Engineer: The target is a DUF6455 family protein from Rhodobacterales, possibly just one domain of it: MLTKFFERLDARAALVSQMADRVGVDFAENINRAPEVVGDYRAAVMRCTGCTEADRCATIDASVHEVPGYCRNKLLLDRLAVA

The starting antibody Fv, numbered sequentially along each chain, is: VH: EVQLLESGGGLVQPGGSLRLSCAASGFRFSLYAMSWVRQAPGKGLEWVSAISDDGGITYYADSVKGRFTISRDNSKNTLYLQMNSLRAEDTAVYYCVKAKDLFTPTFGSGFGSWGRGTTVTVSS VL: QSVLTQPPSVSEAPGQRVTIACSGSSSNFGGGLVSWYQQLPGKAPTLLIYYNSRRASGVSDRFSGSKSGTSASLAISGLQSEDEADYYCAAWDSSLSGWVFGGGTKVTVL

In silico complex, binder last:
Amino acid sequence: MLTKFFERLDARAALVSQMADRVGVDFAENINRAPEVVGDYRAAVMRCTGCTEADRCATIDASVHEVPGYCRNKLLLDRLAVA
Amino acid sequence: EVQLLESGGGLVQPGGSLRLSCAASGFRFSLYAMSWVRQAPGKGLEWVSAISDDGGITYYADSVKGRFTISRDNSKNTLYLQMNSLRAEDTAVYYCVKAKDLFTPTFGSGFGSWGRGTTVTVSS
Amino acid sequence: QSVLTQPPSVSEAPGQRVTIACSGSSSNFGGGLVSWYQQLPGKAPTLLIYYNSRRASGVSDRFSGSKSGTSASLAISGLQSEDEADYYCAAWDSSLSGWVFGGGTKVTVL
């Protein structure tokens, strides 16, 4: 059962990475500049594990360059994109 | 720039032991899962083992379970593979590999950066 | 007999498109994440595609990946002589609690 949780974490990290890319956010680069962003990244993945919109999220058209309103990480990602 | 430098390979008899090391630099080592992947001469890639960023979670291929132990020392930016009870089929180039993304406990972001490898030869 | 099945070789003329199939099962492709690796002759592998379809940094957009059901595909468009290499797919397998690689596909540019 613990392995299934870790698999879910990795699957949801993939969705976070895809969403961040839509607004030009690179978490590794942000963490290099501001190490406190590590906590933001971990929280983003955890929020995504609790999200029920994964199928919708995974199928967003590649031309979309904004975070949709249903995404629990919209505030974080929009903030990092401006910065 | 990510750098991964493997060492500790060599010639060993069946039943012997070797300890591989991988010195890492150019990234925050303690934030990334690490892995060993091997390749026998003229053959394809075979995953060997992976370890989480803090060392708390380890995985092994069935072919090495009970014989190999992956570990890391985050204070020294070093990944290790202790190989015991070596067999001829363990002969391979062993690659040290960094996960592509942070905090991927099952290595889901893939085998992001690879070292040049160290050669292990198990022969009588 | 790899857990993930790839053709041993594929060939095409320069400028053409080649596709490499990778066939898995529900225990690896059902919820797993597929990645693709290029190994140039005498070199260590490098990551091309991760998270099924995301190109790694610095990888040409001539490379694309997809996954559907128990199958994944790597495509190389505008084939060039420097693309001659071995290509591997990989995925996490839930029943093995471990990673599996395909047997590799040698790409030849005619």

Analyst: Every structure and binding outcome here is computed, and none is measured.

Engineer: Does the variant with heavy-chain Tyr59 to Trp and light-chain Tyr51 to Val bind better or worse than the start?

Analyst: Better, by prediction, so it becomes the incumbent. Tyr59 only grazes target Thr3 and Phe6, whereas the larger Trp rests against Thr3. Val51 keeps target Ala14 and trades Ser17 for Gln18 and Ala58. Heavy-chain Lys100 and Asp101 now hydrogen-bond to Ser17, though heavy-chain Arg28 loses target Pro35. The smaller Val may let the binder settle differently, but neither replacement can take the credit alone.

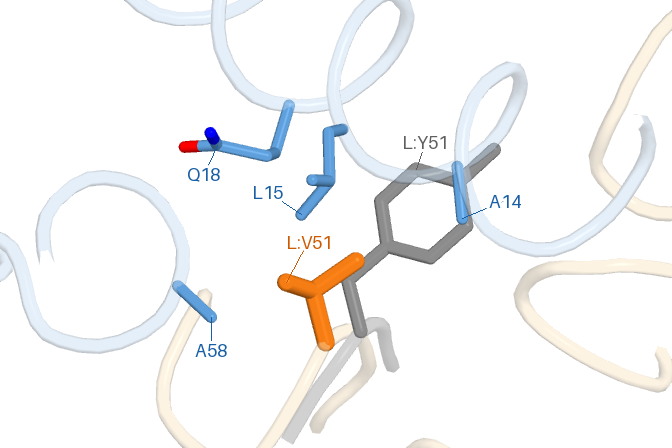
Light-chain Tyr51 to Val near target Ala14, Gln18 and Ala58, with the old binder overlaid on the new pose, the old side chain gray, the new orange and target residues blue. Only one of the repeated predictions is pictured each time, with dashes for its possible hydrogen bonds; the description keeps to bonds found in a majority of the models.

Engineer: Does light-chain Val51 to Pro leave affinity intact?

Analyst: No, predicted affinity drops sharply. Val sits against target Ala14, Gln18 and Ala58, while the Pro variant cannot be placed reliably. Proline restricts the backbone and may distort this part of CDR-L2.

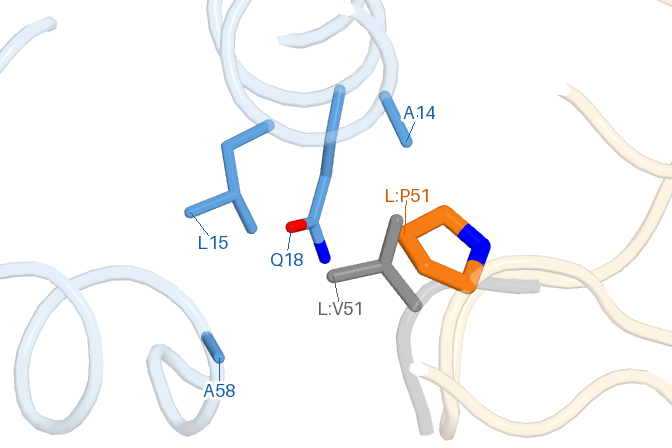
Light-chain Val51 to Pro near target Ala14, Gln18 and Ala58.

Engineer: After heavy-chain Tyr32 to Arg and Asp101 to Gly, how well does it bind?

Analyst: Probably far less well than the incumbent, with no dependable pose. Tyr32, in CDR-H1, only brushes target Ala28. Gly101 cannot make Asp's side-chain hydrogen bond to target Ser17 and may loosen CDR-H3, but either replacement could be responsible.

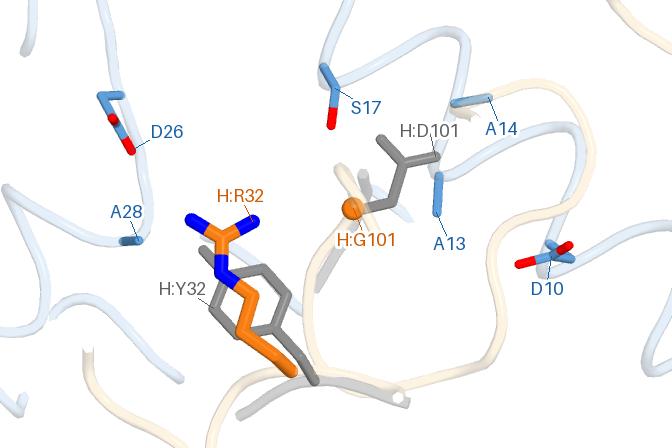
Heavy-chain Tyr32 to Arg and Asp101 to Gly near target Ser17 and Ala28.

Engineer: Is heavy-chain Phe103 to Tyr with Thr104 to Ile worth ordering?

Analyst: It is predicted to bind much worse, and its position on the target is uncertain. In the incumbent, Phe103 lies against target Val38, Tyr41 and Arg42, and Thr104 against Asp10. An added hydroxyl might crowd the first site, and Ile offers the acidic second site nothing polar. Their effects can't be separated here.

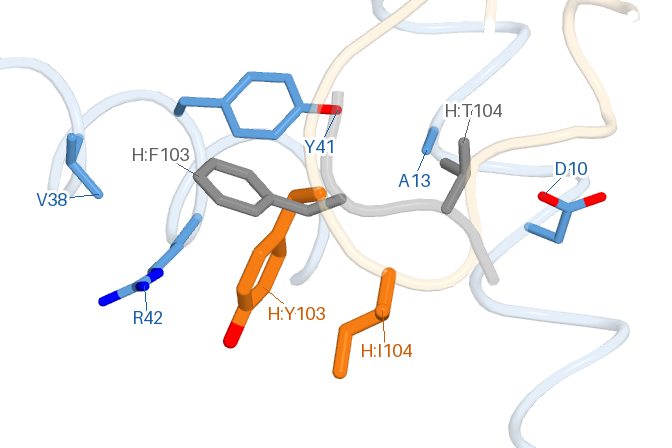
Heavy-chain Phe103 to Tyr and Thr104 to Ile near target Asp10, Val38, Tyr41 and Arg42.

Engineer: Does affinity survive heavy-chain Thr104 to Leu alone?

Analyst: No, it falls steeply in the prediction. Leu gives up target Asp10 and only skims Leu9. Heavy-chain Phe103 loses target Arg42 and light-chain Val51 loses Ala58, and new backbone hydrogen bonds to Asp10 don't compensate. Together with the Ile variant, this suggests that position 104 prefers a small polar side chain.

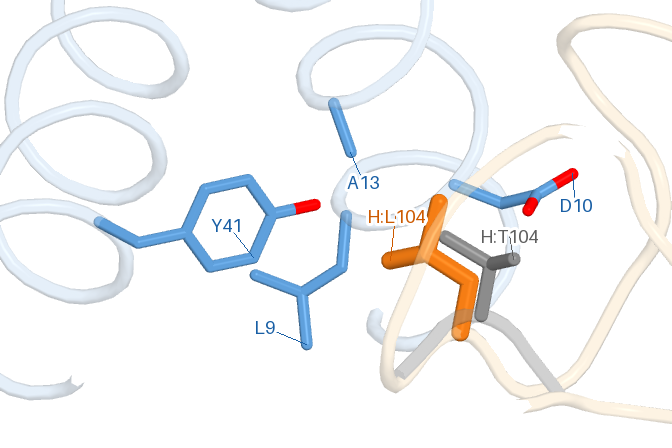
Heavy-chain Thr104 to Leu near target Leu9 and Asp10.

Engineer: How does it fare after heavy-chain Asp101 to Trp?

Analyst: Probably much worse, and no trustworthy pose emerges. Asp's hydrogen bond to target Ser17 goes, and the bulky indole may not fit against that helix.

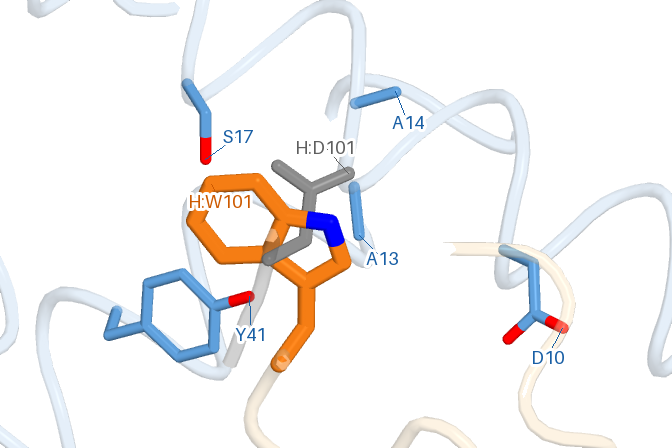
Heavy-chain Asp101 to Trp near target Ala13, Ala14 and Ser17.

Engineer: Is light-chain Leu33 to Gly better or worse than the incumbent?

Analyst: Far worse, as modelled. Leu33, in CDR-L1, covers target Ala11, and with Gly the binder finds no convincing placement. Alanine offers only a methyl group, so the binder probably has to supply the nonpolar bulk.

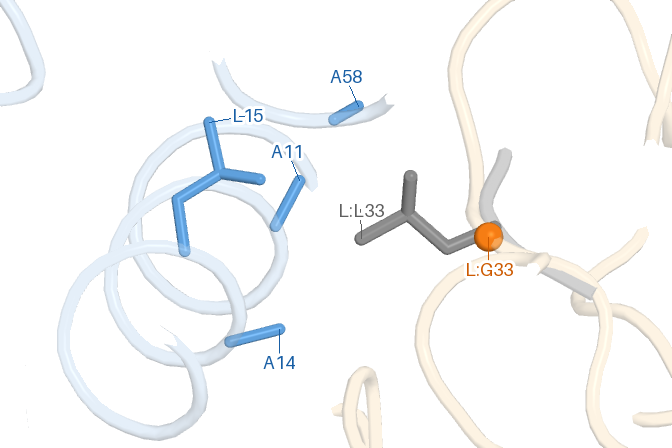
Light-chain Leu33 to Gly near target Ala11 and Ala14, with the variant overlaid on the incumbent's pose.

Engineer: Does heavy-chain Gly108 to Ser preserve affinity?

Analyst: No, the expected loss is large. Gly lightly touches target Asp10 and Ala14. Ser hydrogen-bonds to Asp10 and presses against it and Ala11, while heavy-chain Thr104 loses Asp10. The richer contacts don't explain the drop. Perhaps the loop needs glycine's backbone freedom.

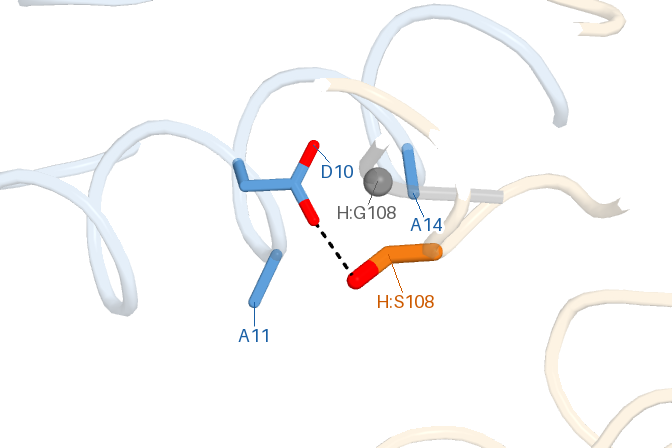
Heavy-chain Gly108 to Ser near target Asp10, Ala11 and Ala14.

Engineer: After light-chain Arg54 to Tyr, how well does it bind?

Analyst: Probably better than before, and this becomes the incumbent. Arg forms a salt bridge with target Asp21 and a hydrogen bond to Ala62's backbone, but puts its positive charge near target Arg22. Tyr lies across Gln18, Asp21 and Arg22 and hydrogen-bonds to Arg22's backbone. Heavy-chain Lys100 takes over the salt bridge, and heavy-chain Phe107 gains a backbone hydrogen bond to target Asp10. The neutral ring plausibly relieves repulsion while still covering the helix.

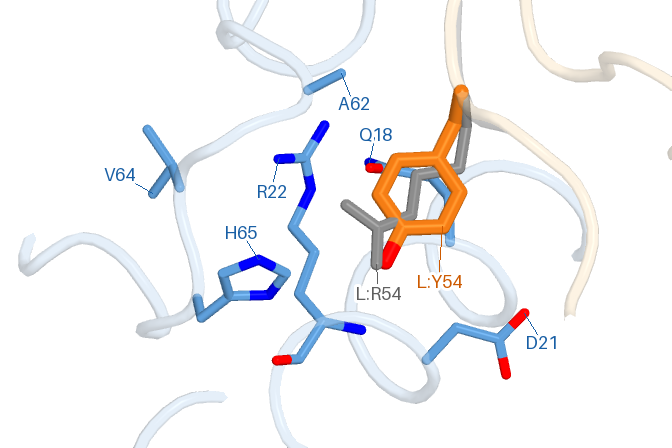
Light-chain Arg54 to Tyr near target Gln18, Asp21, Arg22 and Ala62.

Engineer: Should I order heavy-chain Leu102 to Asp over the incumbent?

Analyst: Its computed binding is far worse, with no reliable pose. Leu nestles against target Phe27 and Tyr41, and its backbone hydrogen-bonds to Tyr41. Placing a carboxylate against those aromatic rings probably costs both hydrophobic contact and hydration.

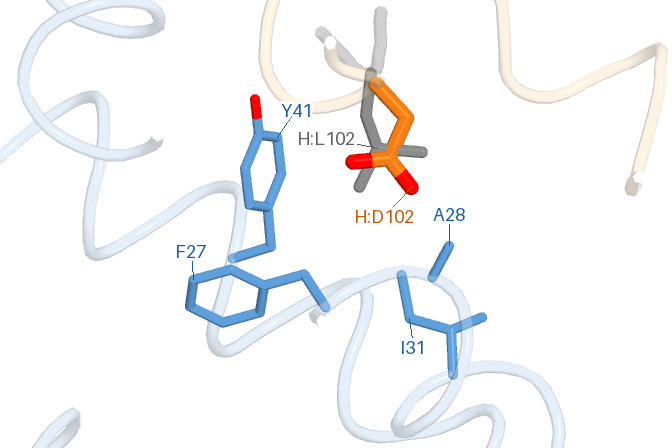
Heavy-chain Leu102 to Asp near target Phe27, Ile31 and Tyr41, with the variant overlaid on the incumbent's pose.

Engineer: Is affinity intact with heavy-chain Asp101 to His and Pro105 to Tyr?

Analyst: No, it is predicted to drop. His rests on target Ala14 and Ser17, but both position 101 and heavy-chain Lys100 lose their hydrogen bonds to Ser17. Tyr keeps Pro's contacts with target Phe6 and Asp10, adding Leu9 and a backbone hydrogen bond to Asp10. The lost Ser17 bonds, or the loss of proline's rigidity, may outweigh those additions.

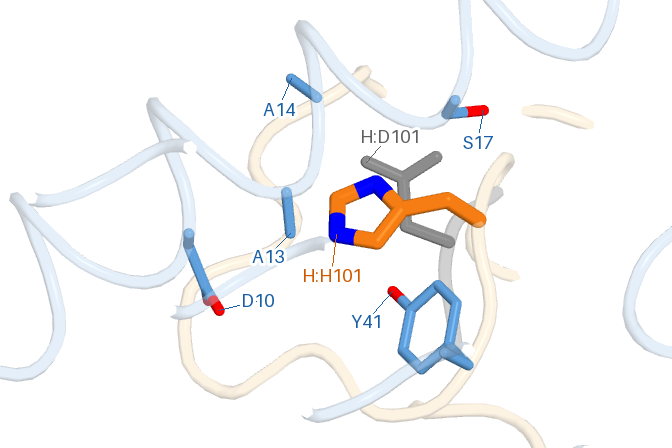
Heavy-chain Asp101 to His near target Ala14 and Ser17.

Engineer: What about binding after heavy-chain Ser109 to Leu and light-chain Tyr54 to Gly?

Analyst: Probably far weaker, and the pose is unresolved. Ser109 sits at the edge of contact with target Ala14 and Ser17, where Leu might be cramped. Gly removes the ring covering target Gln18, Asp21 and Arg22. Either could do the damage.

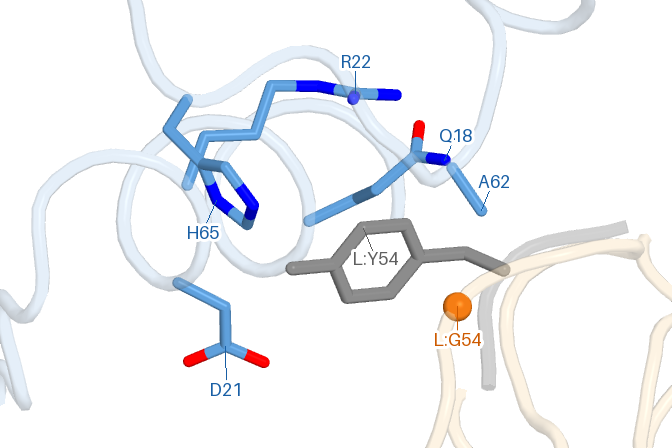
Light-chain Tyr54 to Gly near target Gln18, Asp21 and Arg22.

Engineer: Does light-chain Leu33 to Glu bind better or worse?

Analyst: Much worse, by prediction, without a credible pose. Glu restores the bulk that Gly lacks, but brings a charge to the nonpolar contact with target Ala11. Both variants point to a need for a hydrophobic side chain here.

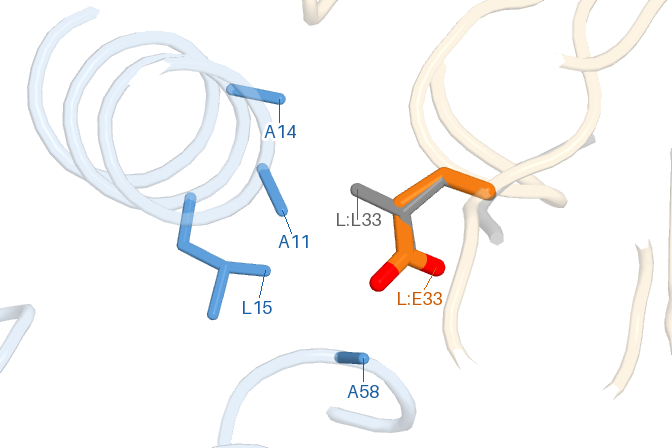
Light-chain Leu33 to Glu near target Ala11 and Ala14.

Engineer: Do heavy-chain Ser109 to Gly and light-chain Tyr54 to Asn maintain affinity?

Analyst: No, modelled affinity falls a long way. Gly109 keeps just a faint touch on target Ala14. Asn hydrogen-bonds to target Gln18 and Arg22, but lies against only Gln18, giving up Tyr's coverage of Asp21 and Arg22. Hydrogen bonds may be a poor substitute for the ring, though Gly109 could also contribute.

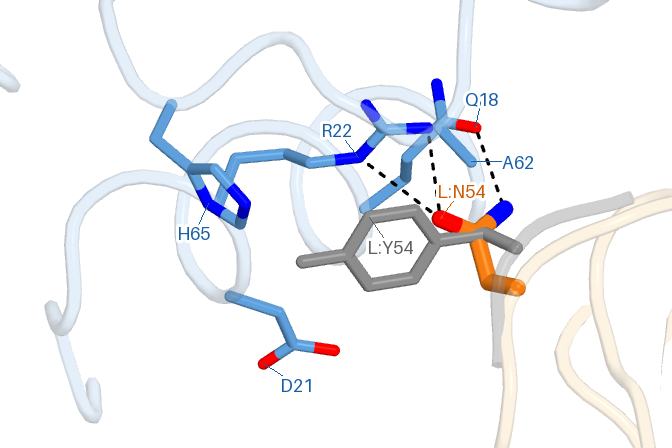
Light-chain Tyr54 to Asn near target Gln18, Asp21 and Arg22.

Engineer: After heavy-chain Pro105 to Asp and light-chain Ser94 to Ile, how well does it bind?

Analyst: Probably far less well, and its placement is doubtful. Pro105 rests on target Phe6 and Asp10, so Asp would face an aromatic ring and a like charge. Ser94, in CDR-L3, only grazes target Glu7. Repulsion from Asp10 is plausible, but this pairing doesn't isolate it.

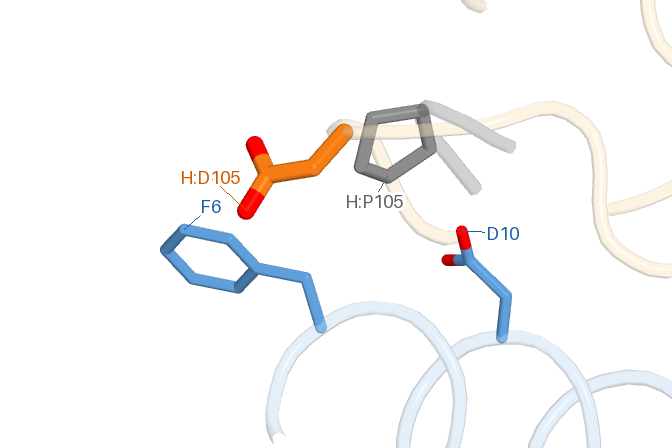
Heavy-chain Pro105 to Asp near target Phe6 and Asp10.

Engineer: Is heavy-chain Lys100 to Glu with light-chain Tyr54 to His one to order?

Analyst: The prediction is much weaker binding, with no settled pose. Lys100 hydrogen-bonds to target Ser17 and pairs with Asp21, which Glu would probably repel. His may also cover target Gln18, Asp21 and Arg22 less fully than Tyr. The share of each is unknown.

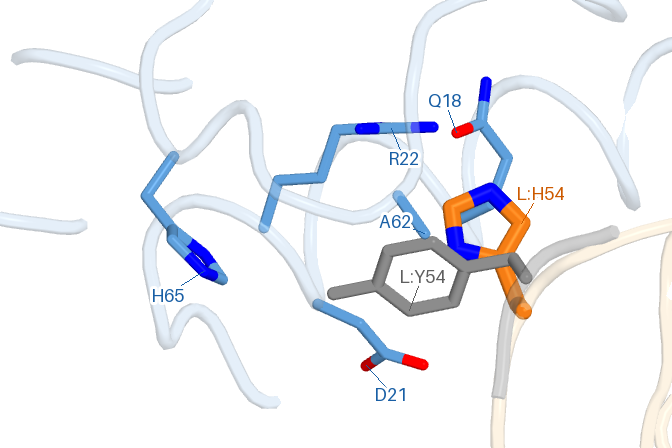
Light-chain Tyr54 to His near target Gln18, Asp21 and Arg22, with the variant overlaid on the incumbent's pose.

Engineer: Which design comes out best overall?

Analyst: The one carrying heavy-chain Tyr59 to Trp with light-chain Tyr51 to Val and Arg54 to Tyr. It is predicted to bind far better than the start, with a confidently modelled interface: VH: EVQLLESGGGLVQPGGSLRLSCAASGFRFSLYAMSWVRQAPGKGLEWVSAISDDGGITWYADSVKGRFTISRDNSKNTLYLQMNSLRAEDTAVYYCVKAKDLFTPTFGSGFGSWGRGTTVTVSS VL: QSVLTQPPSVSEAPGQRVTIACSGSSSNFGGGLVSWYQQLPGKAPTLLIYVNSYRASGVSDRFSGSKSGTSASLAISGLQSEDEADYYCAAWDSSLSGWVFGGGTKVTVL

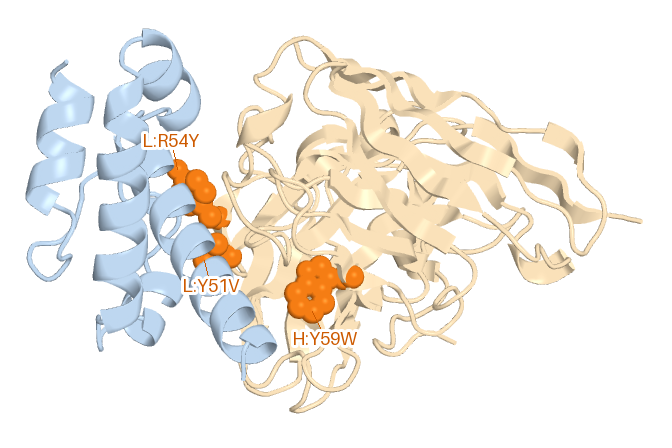
The whole final complex, with the target pale blue, the binder pale orange and side chains that differ from the start as orange spheres.

Engineer: What does this target want from a binder?

Analyst: The predictions favor a CDR-H3 that combines hydrophobic and polar contacts. Heavy-chain Leu102 and Phe103 cover the patch of target Phe27, Val38, Tyr41 and Arg42. Heavy-chain Thr104, Pro105, Thr106 and Phe107 surround target Asp10, with Thr106 and Phe107 supplying hydrogen bonds. Heavy-chain Lys100 and Asp101 hydrogen-bond to target Ser17, and Lys100 offers Asp21 a positive charge.

Around that loop, they favor nonpolar light-chain Leu33 at target Ala11, compact light-chain Val51 at Ala14 and Ala58, and neutral, aromatic light-chain Tyr54 across Gln18, Asp21 and Arg22. Heavy-chain Trp59 meets target Thr3, though its benefit is never separated from Val51's. Heavy-chain Ile57 on target Phe6, light-chain Trp92 on Glu7 and light-chain Tyr50 on Gln18 and Asp21 also contribute contacts, but go untested.

The predictions disfavor acidic replacements at heavy-chain 102 or light-chain 33, larger side chains at heavy-chain 101, 104 or 108, Gly at light-chain 33 and Pro at light-chain 51. They also suggest avoiding positive charge beside target Arg22 and, less certainly, new negative charge beside Asp10 or Asp21. Extra contacts alone don't guarantee better predicted binding.